# Fitting a two-helix minibinder to an archaeal peroxiredoxin

How does a small protein cover a surface where greasy side chains lie among charged and polar ones? Burying hydrocarbon is favorable, but a polar group that loses its water needs a new partner. That is the problem this site on an archaeal peroxiredoxin poses for a 66-residue minibinder.

Target sequence: MNDKVLFVFMTGRENMAKLLANIGMAGKIKSVDPNITVEMIFLTPAVEVLNKKQVIFRPIIDTIKDAKKVGVKVVACEVAMKNVGLDKEDIEDGLVDEYAPIGGIYVLNKIKEGYEVLTI

Starting binder: SLTYMQKIARRLRQLDREMNAILRKTSRKMRANRGSSGAVHRGIDQQMQRDLAAARARAVAFFRGL

The two are predicted to dock like this:
Amino acid sequence: MNDKVLFVFMTGRENMAKLLANIGMAGKIKSVDPNITVEMIFLTPAVEVLNKKQVIFRPIIDTIKDAKKVGVKVVACEVAMKNVGLDKEDIEDGLVDEYAPIGGIYVLNKIKEGYEVLTI
Amino acid sequence: SLTYMQKIARRLRQLDREMNAILRKTSRKMRANRGSSGAVHRGIDQQMQRDLAAARARAVAFFRGL
């Protein structure tokens, strides 16, 4: 069974409500069917919301933590981090499971692996 | 015929369209009420949050019925 989905986030602070809703949905999918592999990757500008030093992002970071508790994998694109000036020290320890050097290559590889891809 | 994961992905794309429509409607309401009180703006935001929650709940119900 190749039940796999990748959420690709490209919406940043300009639409926090949409980000919260979709991160929450990733967690709900995993909770409904634990056998589904669920990952989310944060690209430009969405990756900016991982910054623990910005109080406005706390609700998003907490929602990501809730998704991780049910088994959702969190990926951050290093190119995207550079684009928004985000350093690894700005991100909570353990929040990001994997740092992908180039997010586009990560996504392409997941497509090749049979993931359903959703761009938000 | 669509596979299990294809049905899920299609429903998630539908949810994304529903949420975009809710956001556009909210944007129009905020513009129409630009001069209104903070209480009016908070009310519009609260309705948006309820609409988004309802859209998500419909998607979850769909997934549970697969």

All structures and binding changes here are computed by a model that judges predicted interfaces; none is measured. Each variant is made from, and compared with, the best design so far, called the working design. Mutations are always in the binder.

## Along helix 2

Would F63V make the binder better? The starting design has no reliable pose, so the contacts of its F63 are unknown.

Prediction: Probably, yes, and by a wide margin. V63 rests against target I29, which suggests that a compact hydrophobic group fits where a ring is too bulky. This becomes the working design.

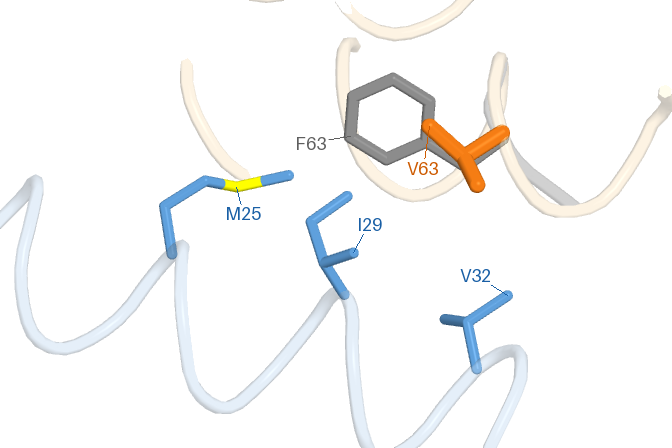
F63V near target M25, I29 and V32, with the old side chain gray, the new one orange and target residues blue. Only one of the repeated predictions is pictured each time, with dashes for its possible hydrogen bonds; only those that persist from model to model count as bonds in the text.

Is tighter or looser binding expected after R56S, which replaces an arginine lying against target M25?

Prediction: Tighter, and the mutation is kept. S56 only grazes target A21 and M25, so the benefit may come from taking a long, charged side chain off a nonpolar patch.

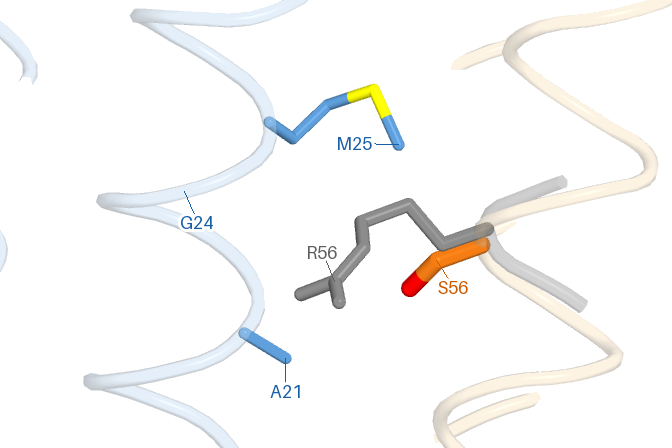
R56S beside target A21, G24 and M25.

## Helix 1 and the hydrophobic surface

On helix 1, binder L15 also touches target M25. Is predicted binding better after L15F, or not?

Prediction: Not better; about the same. F15 reaches target A21 as well as M25. Elsewhere, binder D16 and S56 gain hydrogen bonds to target N22 and K28, binder A59 meets M25, and binder L52 leaves target A17. The added contacts bring no clear advantage, and the working design is unchanged.

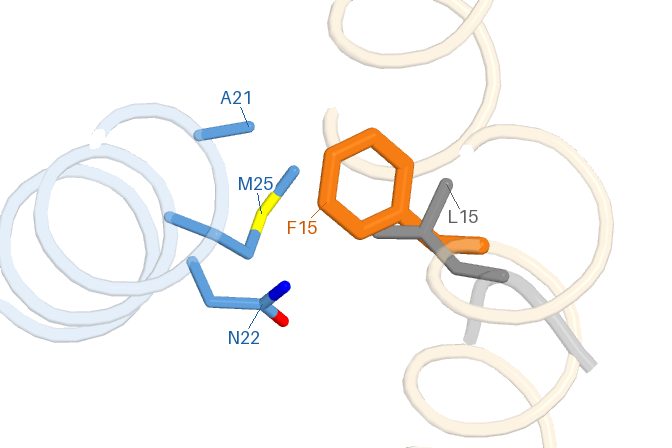
L15F beside target A21, N22 and M25.

What is the expected affinity change for M5K? Binder M5, near the start of helix 1, nestles against target D3, V5 and I36.

Prediction: A large decrease, with no trustworthy pose. Lysine could in principle pair with D3, but its charge probably suits V5 and I36 poorly. M5 stays.

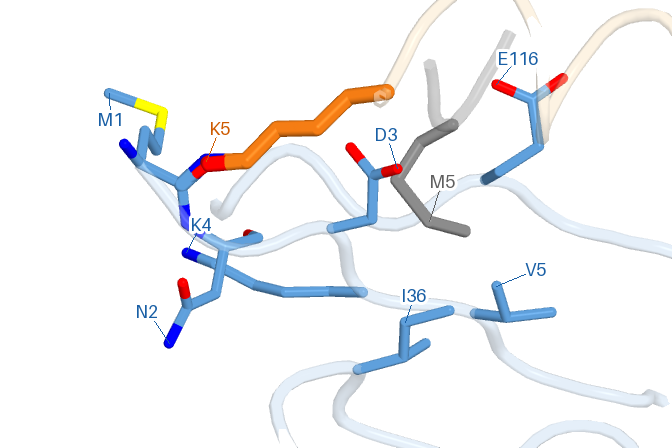
M5K among target residues including D3, V5, I36 and E116.

Binder L12 sits among target M25, I29 and L118. Does L12F tend to improve or spoil modelled binding?

Prediction: It tends to spoil it, badly. The model cannot place this variant with confidence. Both side chains are hydrophobic, so size or shape is the likely problem, and leucine remains.

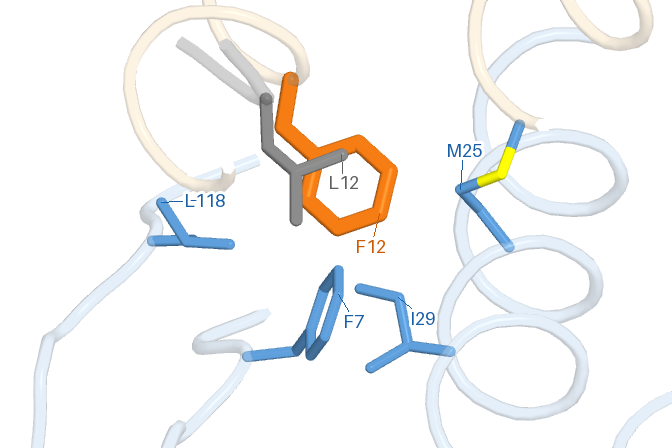
L12F with target F7, M25, I29 and L118.

Would M5R, putting arginine where methionine meets target D3, V5 and I36, make the binder better?

Prediction: Probably not; it looks far worse and is dropped. No dependable pose emerges. As with lysine, a charged tip seems a poor substitute for methionine's nonpolar end.

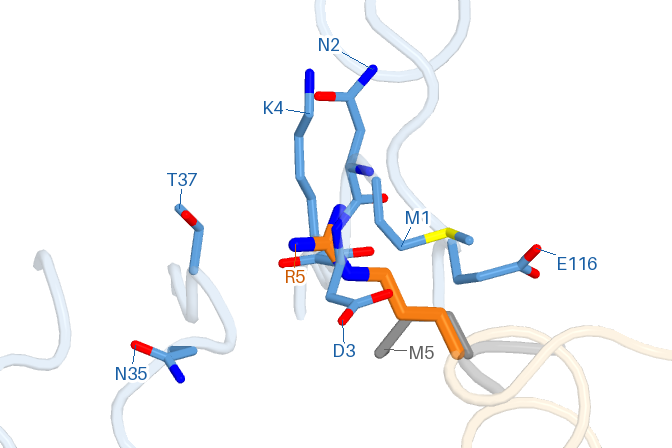
M5R laid onto the earlier design's pose, near target D3, K4, N35 and E116.

Is tighter or looser binding expected after M5W+Q6H? Binder M5 contacts target D3, V5 and I36, while binder Q6 just brushes target E116.

Prediction: Much looser, so neither mutation is kept. The pose is uncertain. Tryptophan may be too large for methionine's place, but its effect cannot be separated from the histidine's.

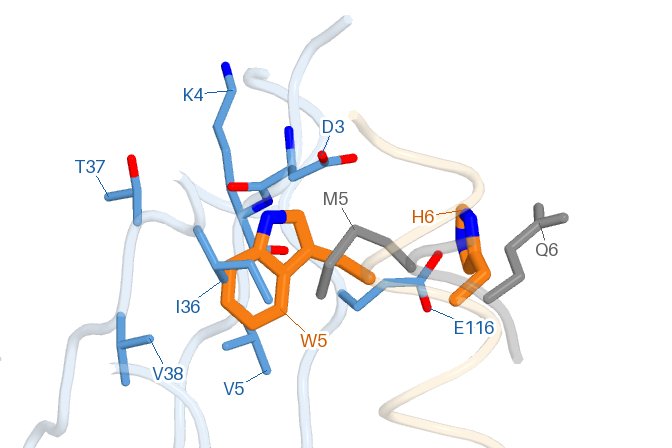
M5W+Q6H overlaid on the earlier design's pose, near target D3, V5, I36 and E116.

## Where both helices meet the target

Binder L15 touches target M25, and binder L52, on helix 2, touches target A17. Is predicted binding better after L15F+L52I, or not?

Prediction: Better, yes, and both mutations carry forward. F15 spreads across target A21, N22 and M25, while I52 skims A17 and A21. Binder D16 gains a hydrogen bond to target N22 and contact with I120, and binder A59 meets target M25. Since L15F alone changes little, L52I evidently matters, perhaps by letting the helices settle differently. Whether it helps without F15 is untested.

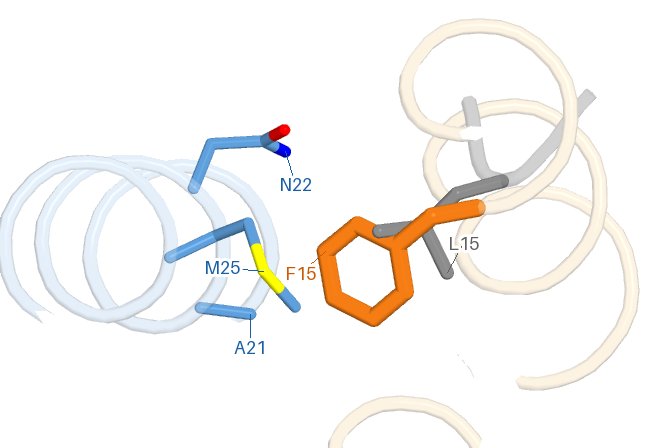
The L15F mutation of L15F+L52I, with target A21, N22 and M25.

What is the expected affinity change for L12W, at the leucine that contacts target M25, I29 and L118?

Prediction: A large decrease, so L12 stays. W12 keeps those partners and adds target F7 and N22, hydrogen bonding to the latter. However, binder F15 and D16 lose their hold on N22, and binder R13 loses its salt bridge to target E116. Taken with L12F, this suggests that an aromatic ring crowds the spot, however much it touches.

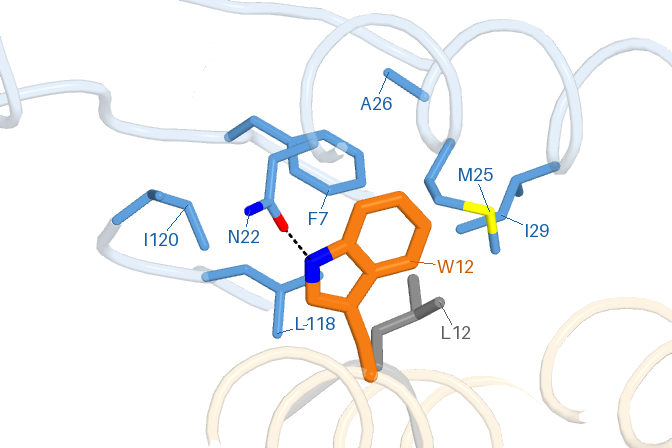
L12W among target F7, N22, M25, I29 and L118.

Binder A9, on helix 1, lies against target E116, and binder V63 now touches target I29 and V32. Does A9Y+V63L tend to improve or spoil modelled binding?

Prediction: It tends to spoil it severely, and the pair is discarded. There is no reliable pose to inspect. Both mutations add bulk, and either or both could hold the binder off the surface.

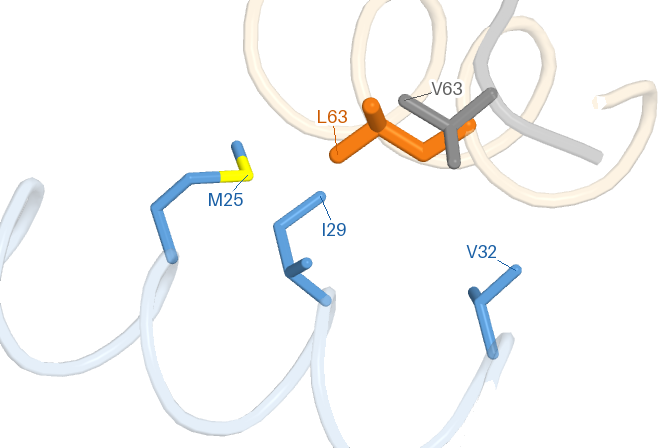
V63L from A9Y+V63L, laid onto the earlier design's pose beside target M25, I29 and V32.

## Helix 1 and its polar neighbors

Would M19Y make the binder better? Binder M19 leans on target A21.

Prediction: Probably not; it looks far worse and is set aside. Y19 contacts target A17, K18 and A21 and hydrogen bonds to the A17 backbone, while binder S56 gains a bond to target K28. But three binder residues lose a target partner: R13 loses E116, F15 loses N22 and D16 loses I120. The ring may make room for itself by shifting the helix.

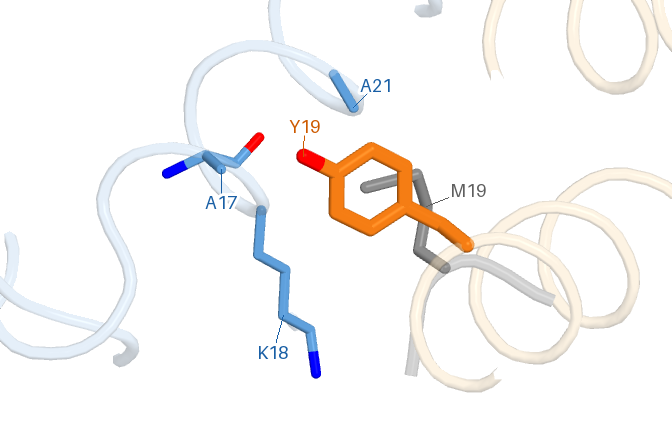
M19Y beside target A17, K18 and A21.

Is tighter or looser binding expected after A9G, which removes the methyl group resting on target E116?

Prediction: Neither, really. G9 makes only glancing contact with target E116 and L118, so the methyl group appears to contribute little. The working design keeps A9.

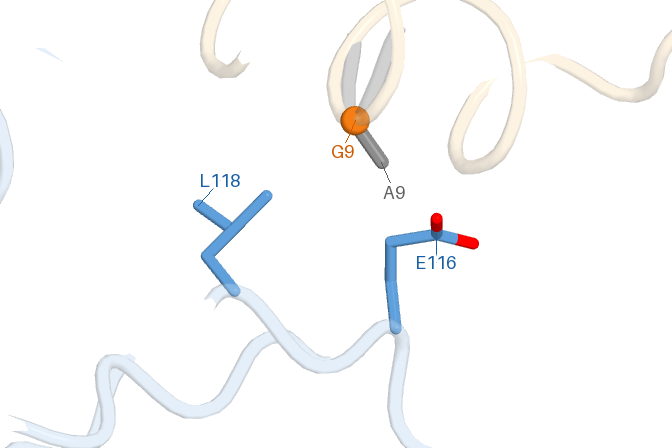
A9G next to target E116 and L118.

Binder F15 covers target A21, N22 and M25. Binder D16 forms a salt bridge with target K18, hydrogen bonds to N22 and touches I120. Is predicted binding better after F15Y+D16S, or not?

Prediction: Not better; essentially unchanged, so the pair is not adopted. S16 retains only I120, while Y15 touches M25 and takes over the hydrogen bond to N22. Binder L12 gains target F7, and binder A59 loses M25. The tyrosine may partly make up for the missing aspartate.

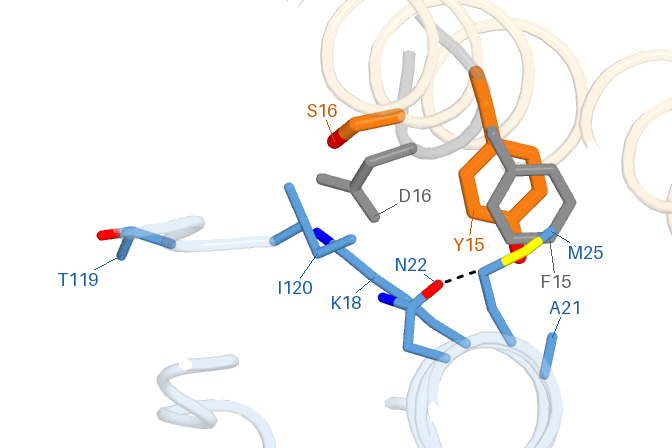
F15Y+D16S with target K18, A21, N22, M25 and I120.

What is the expected affinity change for A9V, which enlarges the alanine beside target E116?

Prediction: None to speak of, and A9 stays. V9 still touches E116, although binder R13 loses its salt bridge there and binder F15 leaves target N22. Position 9 seems indifferent among these small side chains.

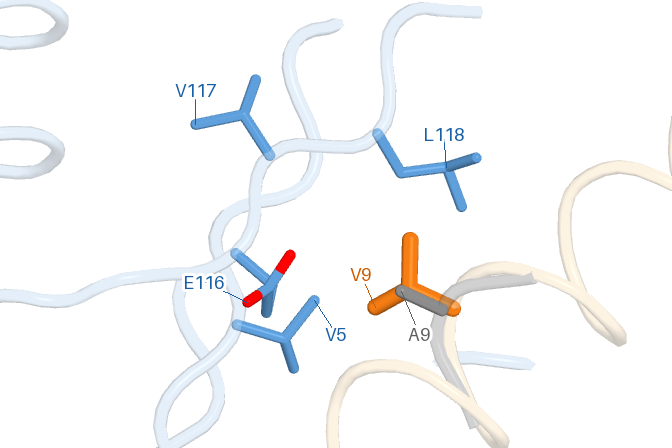
A9V near target V5, E116, V117 and L118.

Does M19V, shortening the methionine that meets target A21, tend to improve or spoil modelled binding?

Prediction: It tends to improve it, and V19 joins the working design. Valine keeps the A21 contact. Binder S56 gains a hydrogen bond to target K28 and binder R13 loses its bridge to target E116, but both also happen with M19Y, so they cannot explain the opposite outcomes. A compact side chain may simply let the helix sit more comfortably.

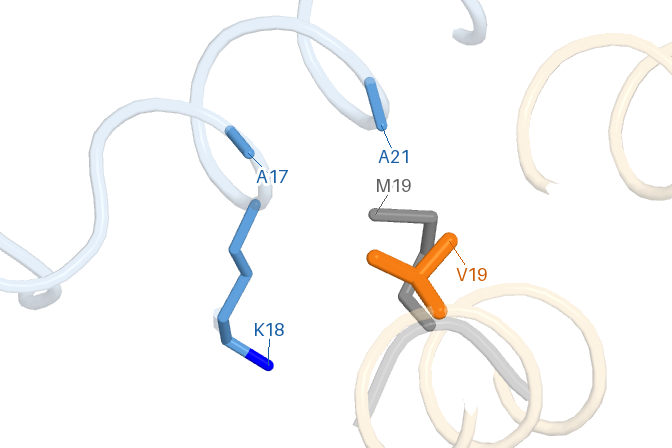
M19V beside target A17, K18 and A21.

Is tighter or looser binding expected after D16Y+N20Y? Binder D16 pairs with the charge of target K18 and contacts N22 and I120, while binder N20 hydrogen bonds to K18.

Prediction: Much looser, and the variant is dropped. The model finds no convincing pose. Replacing two polar partners of K18 with large rings plausibly costs both charge pairing and fit, though neither mutation can be blamed individually.

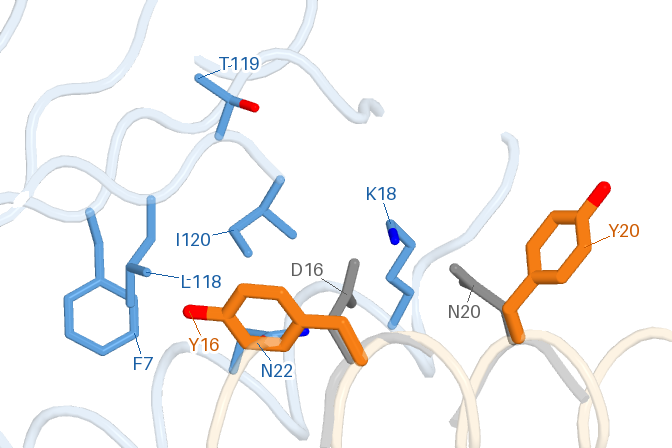
D16Y+N20Y overlaid on the earlier design's pose, near target F7, K18, N22, L118 and I120.

## The whole interface

The best design overall carries L15F+M19V+L52I+R56S+F63V. It ranks far above the start, and its interface is predicted with confidence.

Final binder: SLTYMQKIARRLRQFDREVNAILRKTSRKMRANRGSSGAVHRGIDQQMQRDIAAASARAVAFVRGL

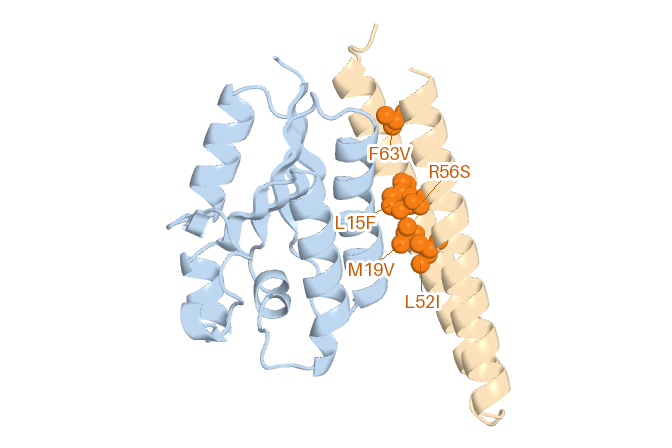
The final complex, with the target pale blue, the binder pale orange and side chains that differ from the start as orange spheres.

What does this target want from a binder? The predictions favor hydrophobic side chains of fitting size. On helix 1, that means a flexible, uncharged M5 against target V5 and I36, and an aliphatic L12 among target M25, I29 and L118. Binder F15 covers target A21, N22 and M25, and is favored when accompanied by I52. Valine suits position 19, against target A21, and position 63, against target I29. On helix 2, A59 and V60 also help cover target M25.

Around this core, the modelled interface gives polar groups partners. Binder D16 and N20 engage target K18, D16 also bonds to target N22, and the small binder S56 bonds to target K28. Binder Y4 and R13 hydrogen bond to target D33 and the V117 backbone, though no variant mutates them. The salt bridge from R13 to target E116 appears dispensable, and binder position 9 accepts glycine, alanine or valine.

The predictions disfavor positive charge at binder positions 5 and 56, and aromatic rings at 12, 19 and 63. They also disfavor M5W+Q6H, A9Y+V63L and D16Y+N20Y, each judged only as a pair. On this surface, they reward a side chain that fits its space more reliably than one that adds contacts.